# Editing a nanobody against a Lachnoanaerobaculum DUF3791 domain-containing protein

Target, a DUF3791 domain-containing protein from Lachnoanaerobaculum: MEREIIYDISVLEYVLFCIEGLAKKLGKDGREVYQILTEDSDILNSYIVPSYDVLHTQGKDYIIEDILDVMKKRGLTV

Starting nanobody, numbered sequentially along the chain: QVQLVESGGGLVQAGDSLRLACAASGIPSSINLIGWFRQAPGKEREYIARIKTRGGSTYYADSVKGRYTISRDNAKNTAYLQMNSLKPEDTANYYCAALLGFISGGRRGVDIYWGQGTQVTVSS

Predicted starting complex, target first:
């Protein structure tokens, strides 16, 4: 199946929020975090994007700690 | 293959204006959103503005609202950030990013392309 382009930016802004929060927590550049989420793992598109509908209304600390827990459970060294 | 290149940074005095450009190549037609960030030494990265490539709707952070204007030229695949009434507090590295949202196999996905940054320094 080919990719269908979507124009609802709420998920895009949520992804930026997550990347910035992770970057701060990990002491890394946002580009490094993106690489971790998309090249060292598939967490961006397998977890972060799909969890938008459930998680986007939660507090920043809760969301960021939840993602960090997933990274640990999937064996990432950060 | 995909490249975002920022330009237009420099040294200016308080009250001056600058226009930054974020030029994209290698993905001429599929970007949904172009955004700008800045990071000053010792401070957190700040998401400051974005523009949708369709429809042109904009967002600005409170710290820059009223002073900065984002625009785009789709023919050139370039977004611009007009920065007016600059203050020393606006001194930072300014970065752009281009975001693509998609559905594939029934699942939503996001790709992000990042620029290298351009320095803006505002002296008093």
């Amino acid at each position: 199946m080919e990719r269908e382009i979507i124009y609802d930016i709420s998920v895009l802004e949520y992804v930026l929020f997550c990347i910035e929060g992770l970057a701060k927590k990990l002491g890394k550049d946002g580009r490094e975090v993106y690489q971790i989420l998309t090249e060292d793992s598939d967490i961006l598109n397998s977890y972060i994007v799909p969890s938008y509908d459930v998680l986007h209304t939660q507090g920043k600390d809760y969301i960021i700690e939840d993602i960090l827990d997933v990274m640990k459970k999937r064996g990432l060294t950060v | 293959q995909v490249q975002l290149v920022e330009s237009g940074g420099g040294l200016v005095q308080a009250g001056d204006s600058l226009r930054l450009a974020c030029a994209a190549s290698g993905i001429p037609s599929s970007i949904n959103l172009i955004g700008w960030f800045r990071q000053a030494p010792g401070k957190e990265r700040e998401y400051i503005a974005r523009i949708k490539t369709r429809g042109g709707s904009t967002y600005y952070a409170d710290s820059v609202k009223g002073r900065y204007t984002i625009s785009r030229d789709n023919a050139k695949n370039t977004a611009y950030l007009q920065m007016n009434s600059l203050k020393p507090e606006d001194t930072a590295n300014y970065y752009c990013a281009a975001l693509l949202g998609f559905i594939s196999g029934g699942r939503r996905g996001v790709d992000i392309y990042w620029g290298q940054g351009t320095q803006v320094t505002v002296s008093s």

All structures and binding outcomes here were computed, and none was measured.

## Design 1: Arg50Met and Gly101Phe

Within the binder, Arg50Met and Gly101Phe together sharply decreased predicted affinity. Arg50 in CDR2 had formed a salt bridge with target Glu13, and Gly101 in CDR3 a backbone hydrogen bond with target Ile6. The edited binder could not be placed reliably, so either the lost charge or the added bulk might have been responsible.

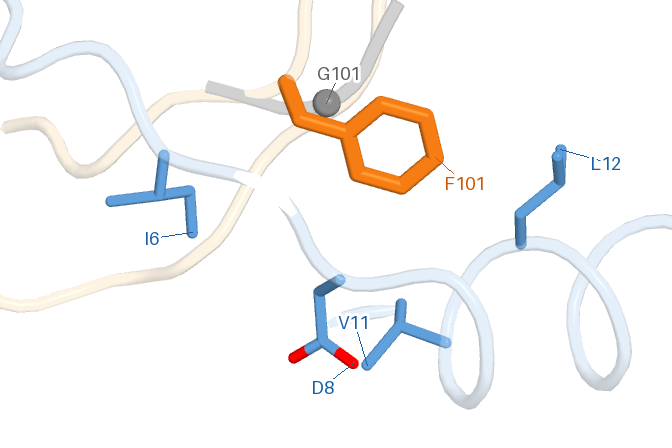
Gly101Phe near target Ile6, Asp8, Val11 and Leu12, with the old residue gray, the new one orange and target residues blue. Each close-up shows one of several predicted models, with close polar atoms joined by dashes; a bond that most other predictions lack is treated as absent in the text.

## Design 2: Leu100Tyr and Phe102Leu

Under Leu100Tyr and Phe102Leu, modelled binding was far worse. These CDR3 residues had rested against target Ile5 and Arg3, respectively. Again no dependable binding arrangement emerged, leaving the cause unresolved and the starting design in place.

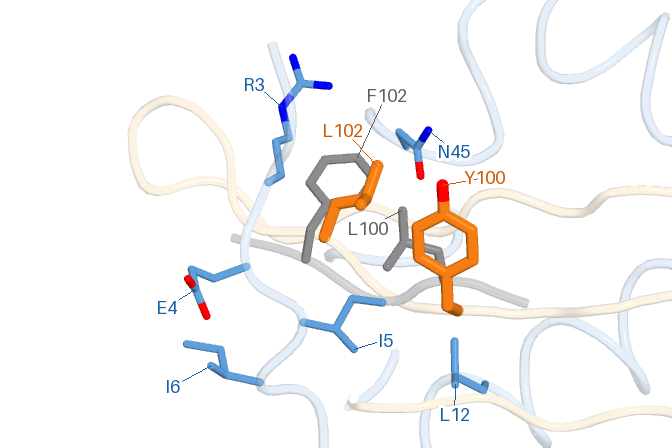
Leu100Tyr and Phe102Leu near target Arg3, Glu4, Ile5 and Ile6.

## Design 3: Arg107Lys

The prediction for Arg107Lys was essentially unaltered binding. This CDR3 arginine had only grazed target Asn45, Ser46 and Pro50, and lysine made no lasting contact. Binder Arg108 lost its contact with target Ile6, apparently at little cost. The edit was not kept.

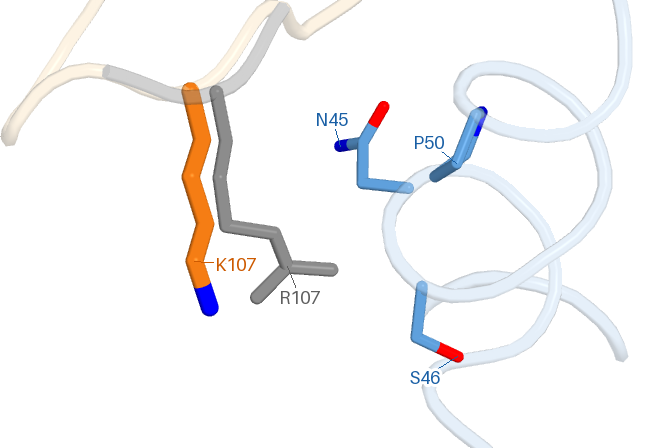
Arg107Lys beside target Asn45, Ser46 and Pro50.

## Design 4: Lys52Ile

Lys52Ile, compared with the starting design, was predicted to enhance affinity. Both side chains at this CDR2 position lay against target Ile9, but isoleucine probably suited that hydrophobic neighbor better than a charged residue. Elsewhere, binder Arg45 and Arg108 gained salt bridges with target Glu20 and Asp8, while binder Leu33 lost contact with Ile9. This became the best design so far.

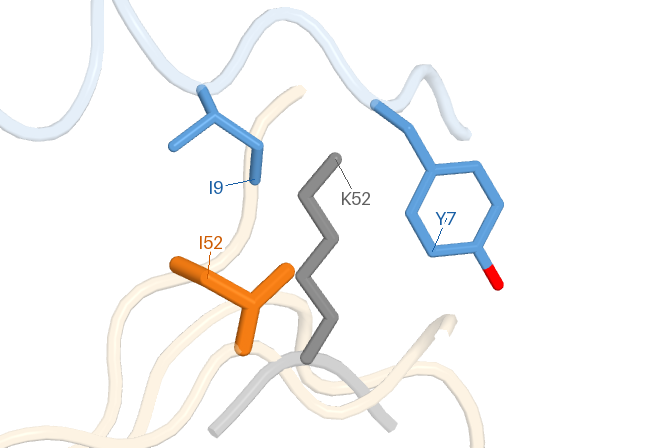
Lys52Ile beside target Tyr7 and Ile9.

## Design 5: Leu33Phe

The binder bearing Leu33Phe was expected to hold the target about as well as the best design so far. Leucine in CDR1 had touched target Leu12 and Glu13, and the larger ring also reached Ile9 and Leu16. The broader contact brought no evident benefit, and leucine stayed.

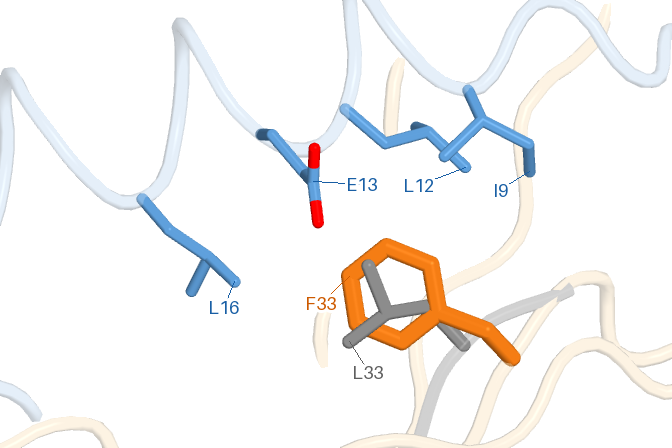
Leu33Phe among target Ile9, Leu12, Glu13 and Leu16.

## Design 6: Ile52Arg

The Ile52Arg edit decreased the binder's predicted affinity. Arginine still leaned on target Ile9, while framework Phe37 lost contact with target Glu20. Isoleucine had now outperformed both lysine and arginine, suggesting a preference for a nonpolar side chain here, and it was retained.

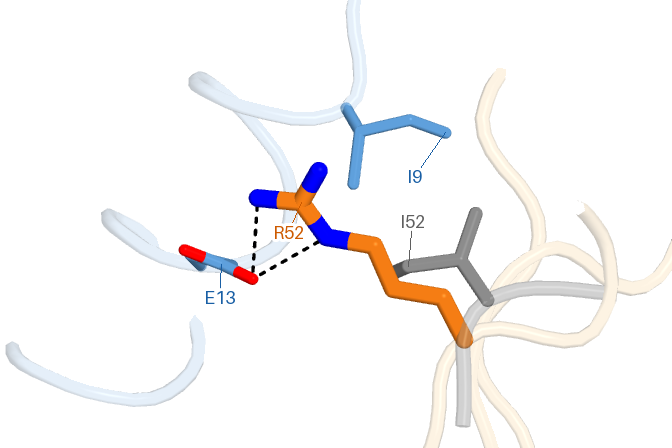
Ile52Arg near target Ile9 and Glu13.

## Design 7: Ser29Arg and Gly109Lys

With Ser29Arg and Gly109Lys, computed binding was better, and both were carried forward. CDR1 position 29 made no stable target contact before or after. In CDR3, Gly109 had only brushed target Asn45 and Val49, whereas lysine settled against Asn45. Binder Arg108 gained contact with target Tyr7, although Ser30, Asn32 and Arg54 lost interactions with target residues 5 to 7. Added positive charge may have suited this acidic target, but neither edit was tested alone.

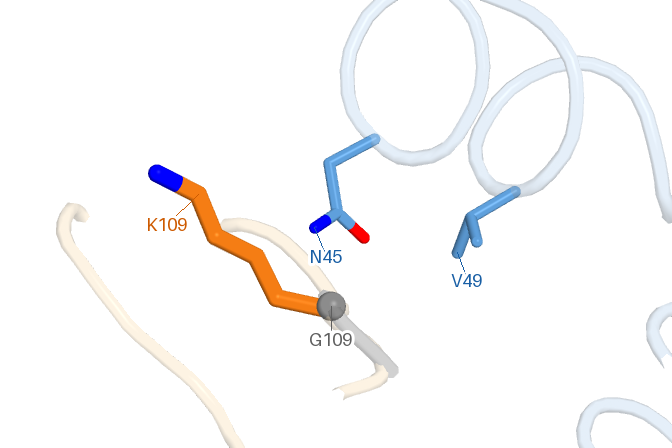
Gly109Lys beside target Asn45 and Val49.

## Design 8: Leu100Arg

For Leu100Arg, the model indicated little change in binding. Leu100 by now only skimmed target Leu12, while arginine formed salt bridges with Glu2 and Glu4. Such pairings near a chain end may be too exposed and mobile to add much. The edit was set aside.

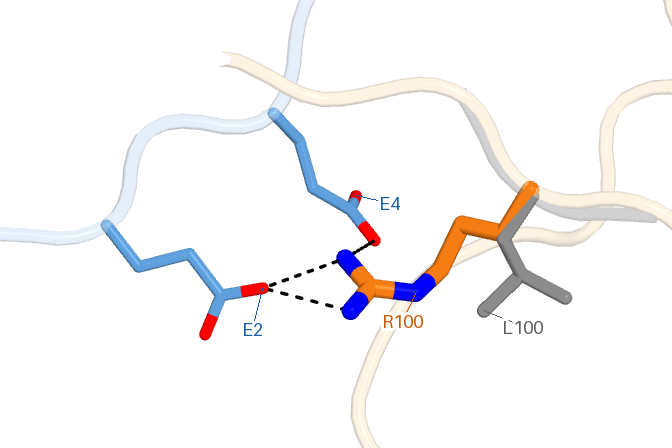
Leu100Arg with target Glu2 and Glu4.

## Design 9: Leu100Asp and Ile112Trp

Leu100Asp with Ile112Trp was predicted to reduce affinity greatly relative to the best design so far. Aspartate, like leucine, scarcely met target Leu12. Tryptophan in CDR3 kept isoleucine's contact and backbone hydrogen bond with target Tyr34 and also reached Val15, Leu16 and Ile19. Framework Trp114 lost contact with Tyr34, while Arg45 regained a salt bridge with target Asp29. Crowding by tryptophan or repulsion between aspartate and the acidic target could have outweighed the gains. Both edits were dropped.

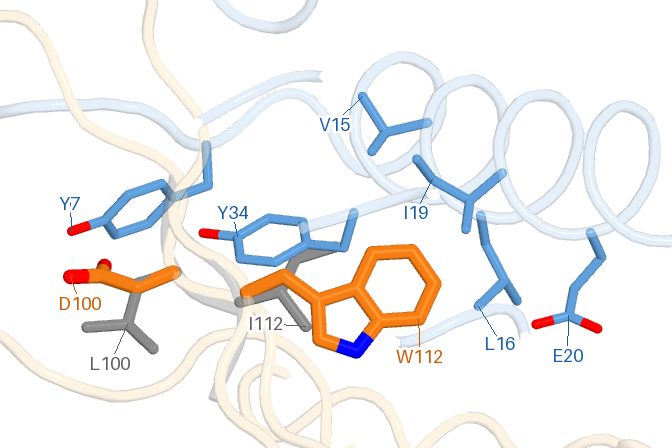
Leu100Asp and Ile112Trp with target Val15, Leu16, Ile19 and Tyr34.

## Design 10: Arg54Lys and Arg108Tyr

Carrying Arg54Lys and Arg108Tyr, the binder was expected to attach about as well as the best design so far. CDR2 position 54 went from no persistent contact to a glancing one with target Tyr7. Tyr108 kept arginine's contact with target Val11 but lost Tyr7 and the salt bridge to Asp53. New framework interactions, Phe37 with target Leu16 and Tyr47 with Glu13, may have compensated. Neither edit was kept.

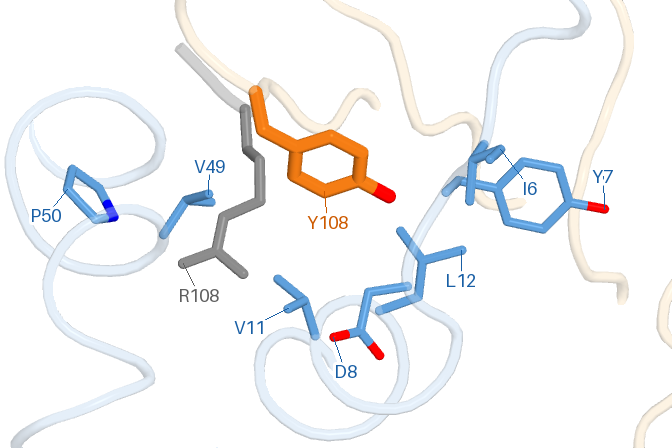
Arg108Tyr near target Tyr7, Asp8, Val11 and Val49.

## Design 11: Arg54Gln and Gly101Ser

Together, Arg54Gln and Gly101Ser increased predicted affinity, and both were carried forward. Gln54 rested against target Ile5, where arginine had found no regular partner. Gly101 had only grazed target Leu12, whereas serine nestled against Leu12 and Asp8 and hydrogen bonded to Asp8, a natural role for a small hydroxyl group. Binder Arg108 traded its salt bridge with target Asp53 for one with Asp8 and reached Val49. Either edit, or both, could have produced the gain.

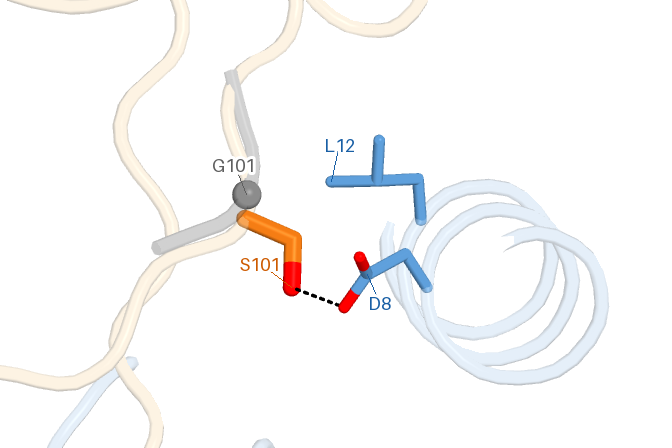
Gly101Ser beside target Asp8 and Leu12.

## Design 12: Leu33Met and Leu99Val

Under Leu33Met and Leu99Val, predicted binding was much worse, and both were discarded. Position 33 exchanged target Ile9 for Leu12 and Leu16. In CDR3, Leu99 had covered both of those leucines, but the shorter valine reached only Leu12. The Ser101 hydrogen bond to target Asp8 also disappeared. The two edits may have disturbed the fit against this hydrophobic stretch of helix.

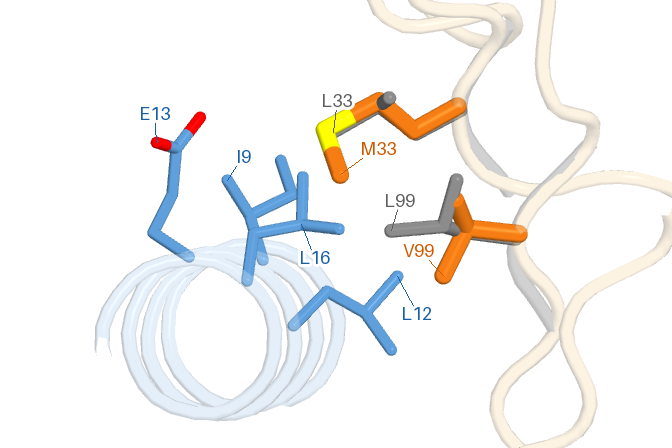
Leu33Met and Leu99Val facing target Ile9, Leu12, Glu13 and Leu16.

## Design 13: Leu99Thr and Asp111Glu

Modelling of Leu99Thr with Asp111Glu gave roughly unaltered binding. Threonine preserved contact with both target Leu12 and Leu16, while CDR3 position 111 stayed marginal, near Tyr34. Binder Leu33, Phe37 and Trp114 gained contacts with target Glu13, Glu20 and Ile19, respectively. Since threonine is about the size of valine, shortening position 99 seemed insufficient to explain the previous result. These edits were not adopted.

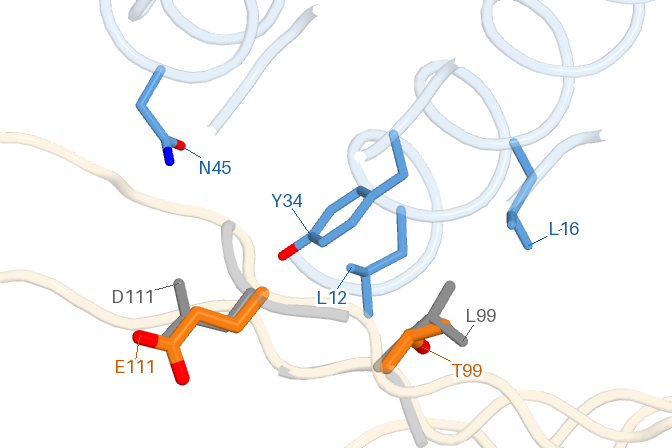
Leu99Thr and Asp111Glu with target Leu12, Leu16, Tyr34 and Asn45.

## Design 14: Arg108Ser

Against the best design so far, Arg108Ser was predicted to reduce affinity. Arginine had formed salt bridges with target Glu4 and Asp8 and lain along Tyr7, Val11 and Val49. Serine merely brushed Val49, and the Ser101 hydrogen bond to Asp8 was lost too. Given the earlier tolerance of tyrosine, side-chain size may have mattered as well as charge. Arginine stayed.

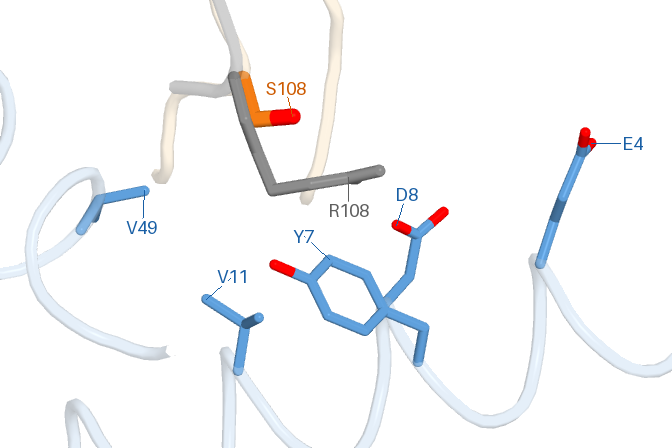
Arg108Ser among target Glu4, Tyr7, Asp8, Val11 and Val49.

## Design 15: Ser101Gly and Lys109Gly

The binder bearing Ser101Gly and Lys109Gly was expected to bind less well than the best design so far. Restoring both glycines removed serine's hold on target Asp8 and lysine's contact with Asn45, although Gly109 gained a backbone hydrogen bond to Tyr7. Binder Gln54 also lost contact with target Ile5. At least one removed side chain appeared useful, perhaps partly by restraining CDR3, and both were retained.

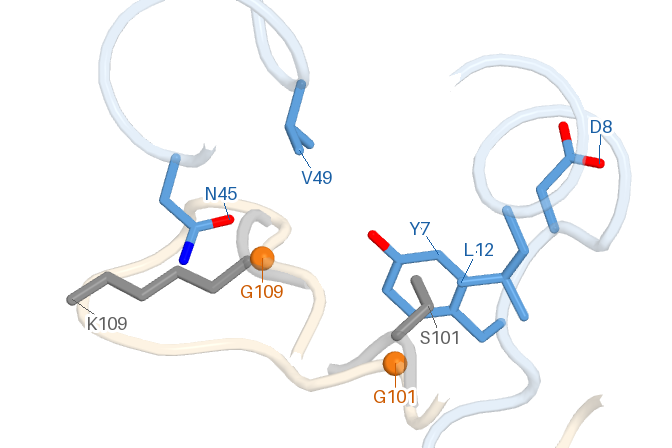
Ser101Gly and Lys109Gly near target Tyr7, Asp8, Leu12 and Asn45.

## Design 16: Arg50Gln and Leu99Gly

The combination of Arg50Gln and Leu99Gly lowered computed affinity and was not kept. The salt bridge to target Glu13 became a neutral hydrogen bond, and glycine gave up Leu16 and nearly all contact with Leu12. The binder shifted, gaining CDR1 contacts with target Ile5, Tyr7 and Ile9, while Gln54 left Ile5 and Ser101 left Asp8. Two anchors had probably been weakened at once.

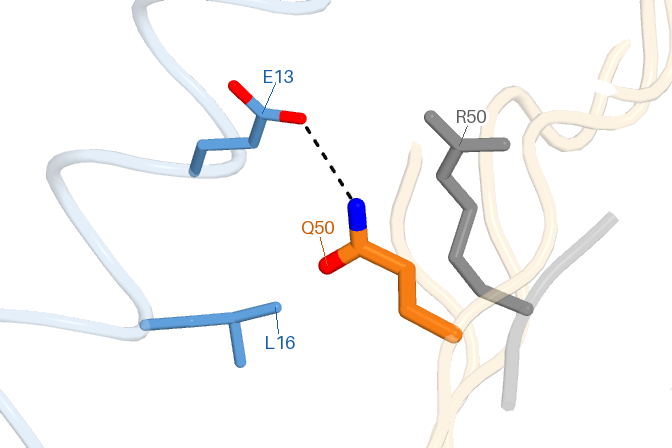
Arg50Gln near target Glu13 and Leu16.

## Design 17: Lys109His and Asp111Lys

With Lys109His and Asp111Lys, predicted binding was about the same. Histidine touched target Asn45 more lightly than lysine had, and position 111 only skirted Tyr34 despite its reversed charge. Both positions seemed fairly tolerant, and neither edit was adopted.

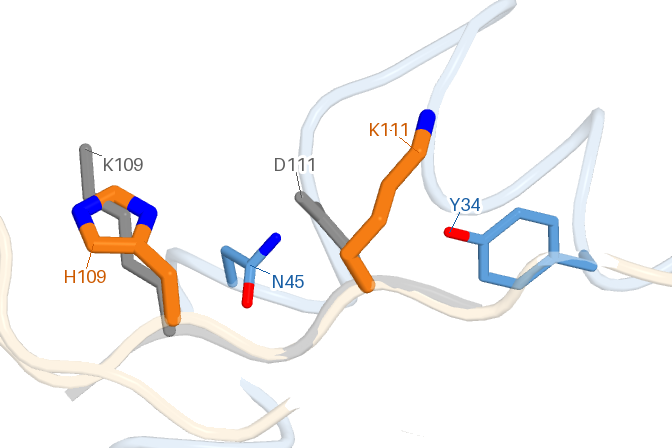
Lys109His and Asp111Lys beside target Tyr34 and Asn45.

## The final design and what the target wants

Design 11 was the overall best, carrying Ser29Arg, Lys52Ile, Arg54Gln, Gly101Ser and Gly109Lys. It was predicted to bind far better than the start, with a confidently modelled interface.

Final sequence: QVQLVESGGGLVQAGDSLRLACAASGIPRSINLIGWFRQAPGKEREYIARIITQGGSTYYADSVKGRYTISRDNAKNTAYLQMNSLKPEDTANYYCAALLSFISGGRRKVDIYWGQGTQVTVSS

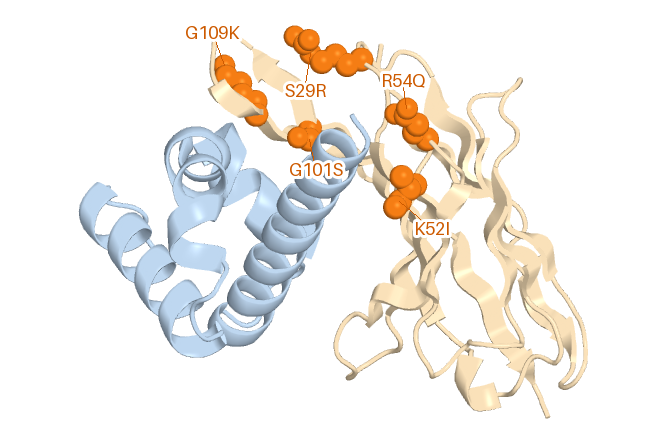
The final complex, with the target pale blue, the binder pale orange and side chains that differ from the start as orange spheres.

The predictions favored covering the target's hydrophobic helix face: binder Ile52 and Leu33 on Ile9, Leu99 on Leu12 and Leu16, and Phe37 and Tyr47 on Leu16. Binder Val110 against target Leu12, Val15 and Val49, and Ile112 and Trp114 against Tyr34, extended that surface, though their individual contributions were not isolated.

Around this core, the favored design met target acids with polar partners: Arg50 with Glu13, Arg45 with Glu20, Ser101 with Asp8, and Arg108 with Glu4 and Asp8. The clearest evidence, from single edits, supported a nonpolar residue at binder position 52 and a large side chain at 108. Arg29, Gln54, Ser101 and Lys109 were supported only in pairs, while positions 107 and 111 appeared permissive.

The predictions argued against long, positively charged residues at 52 and serine at 108. Paired edits also suggested caution about removing Arg50, stripping position 99 to glycine, putting aspartate at 100, or adding aromatic bulk at 100, 101 or 112. Extra contacts alone, as with Phe33 and Arg100, did not improve predicted binding.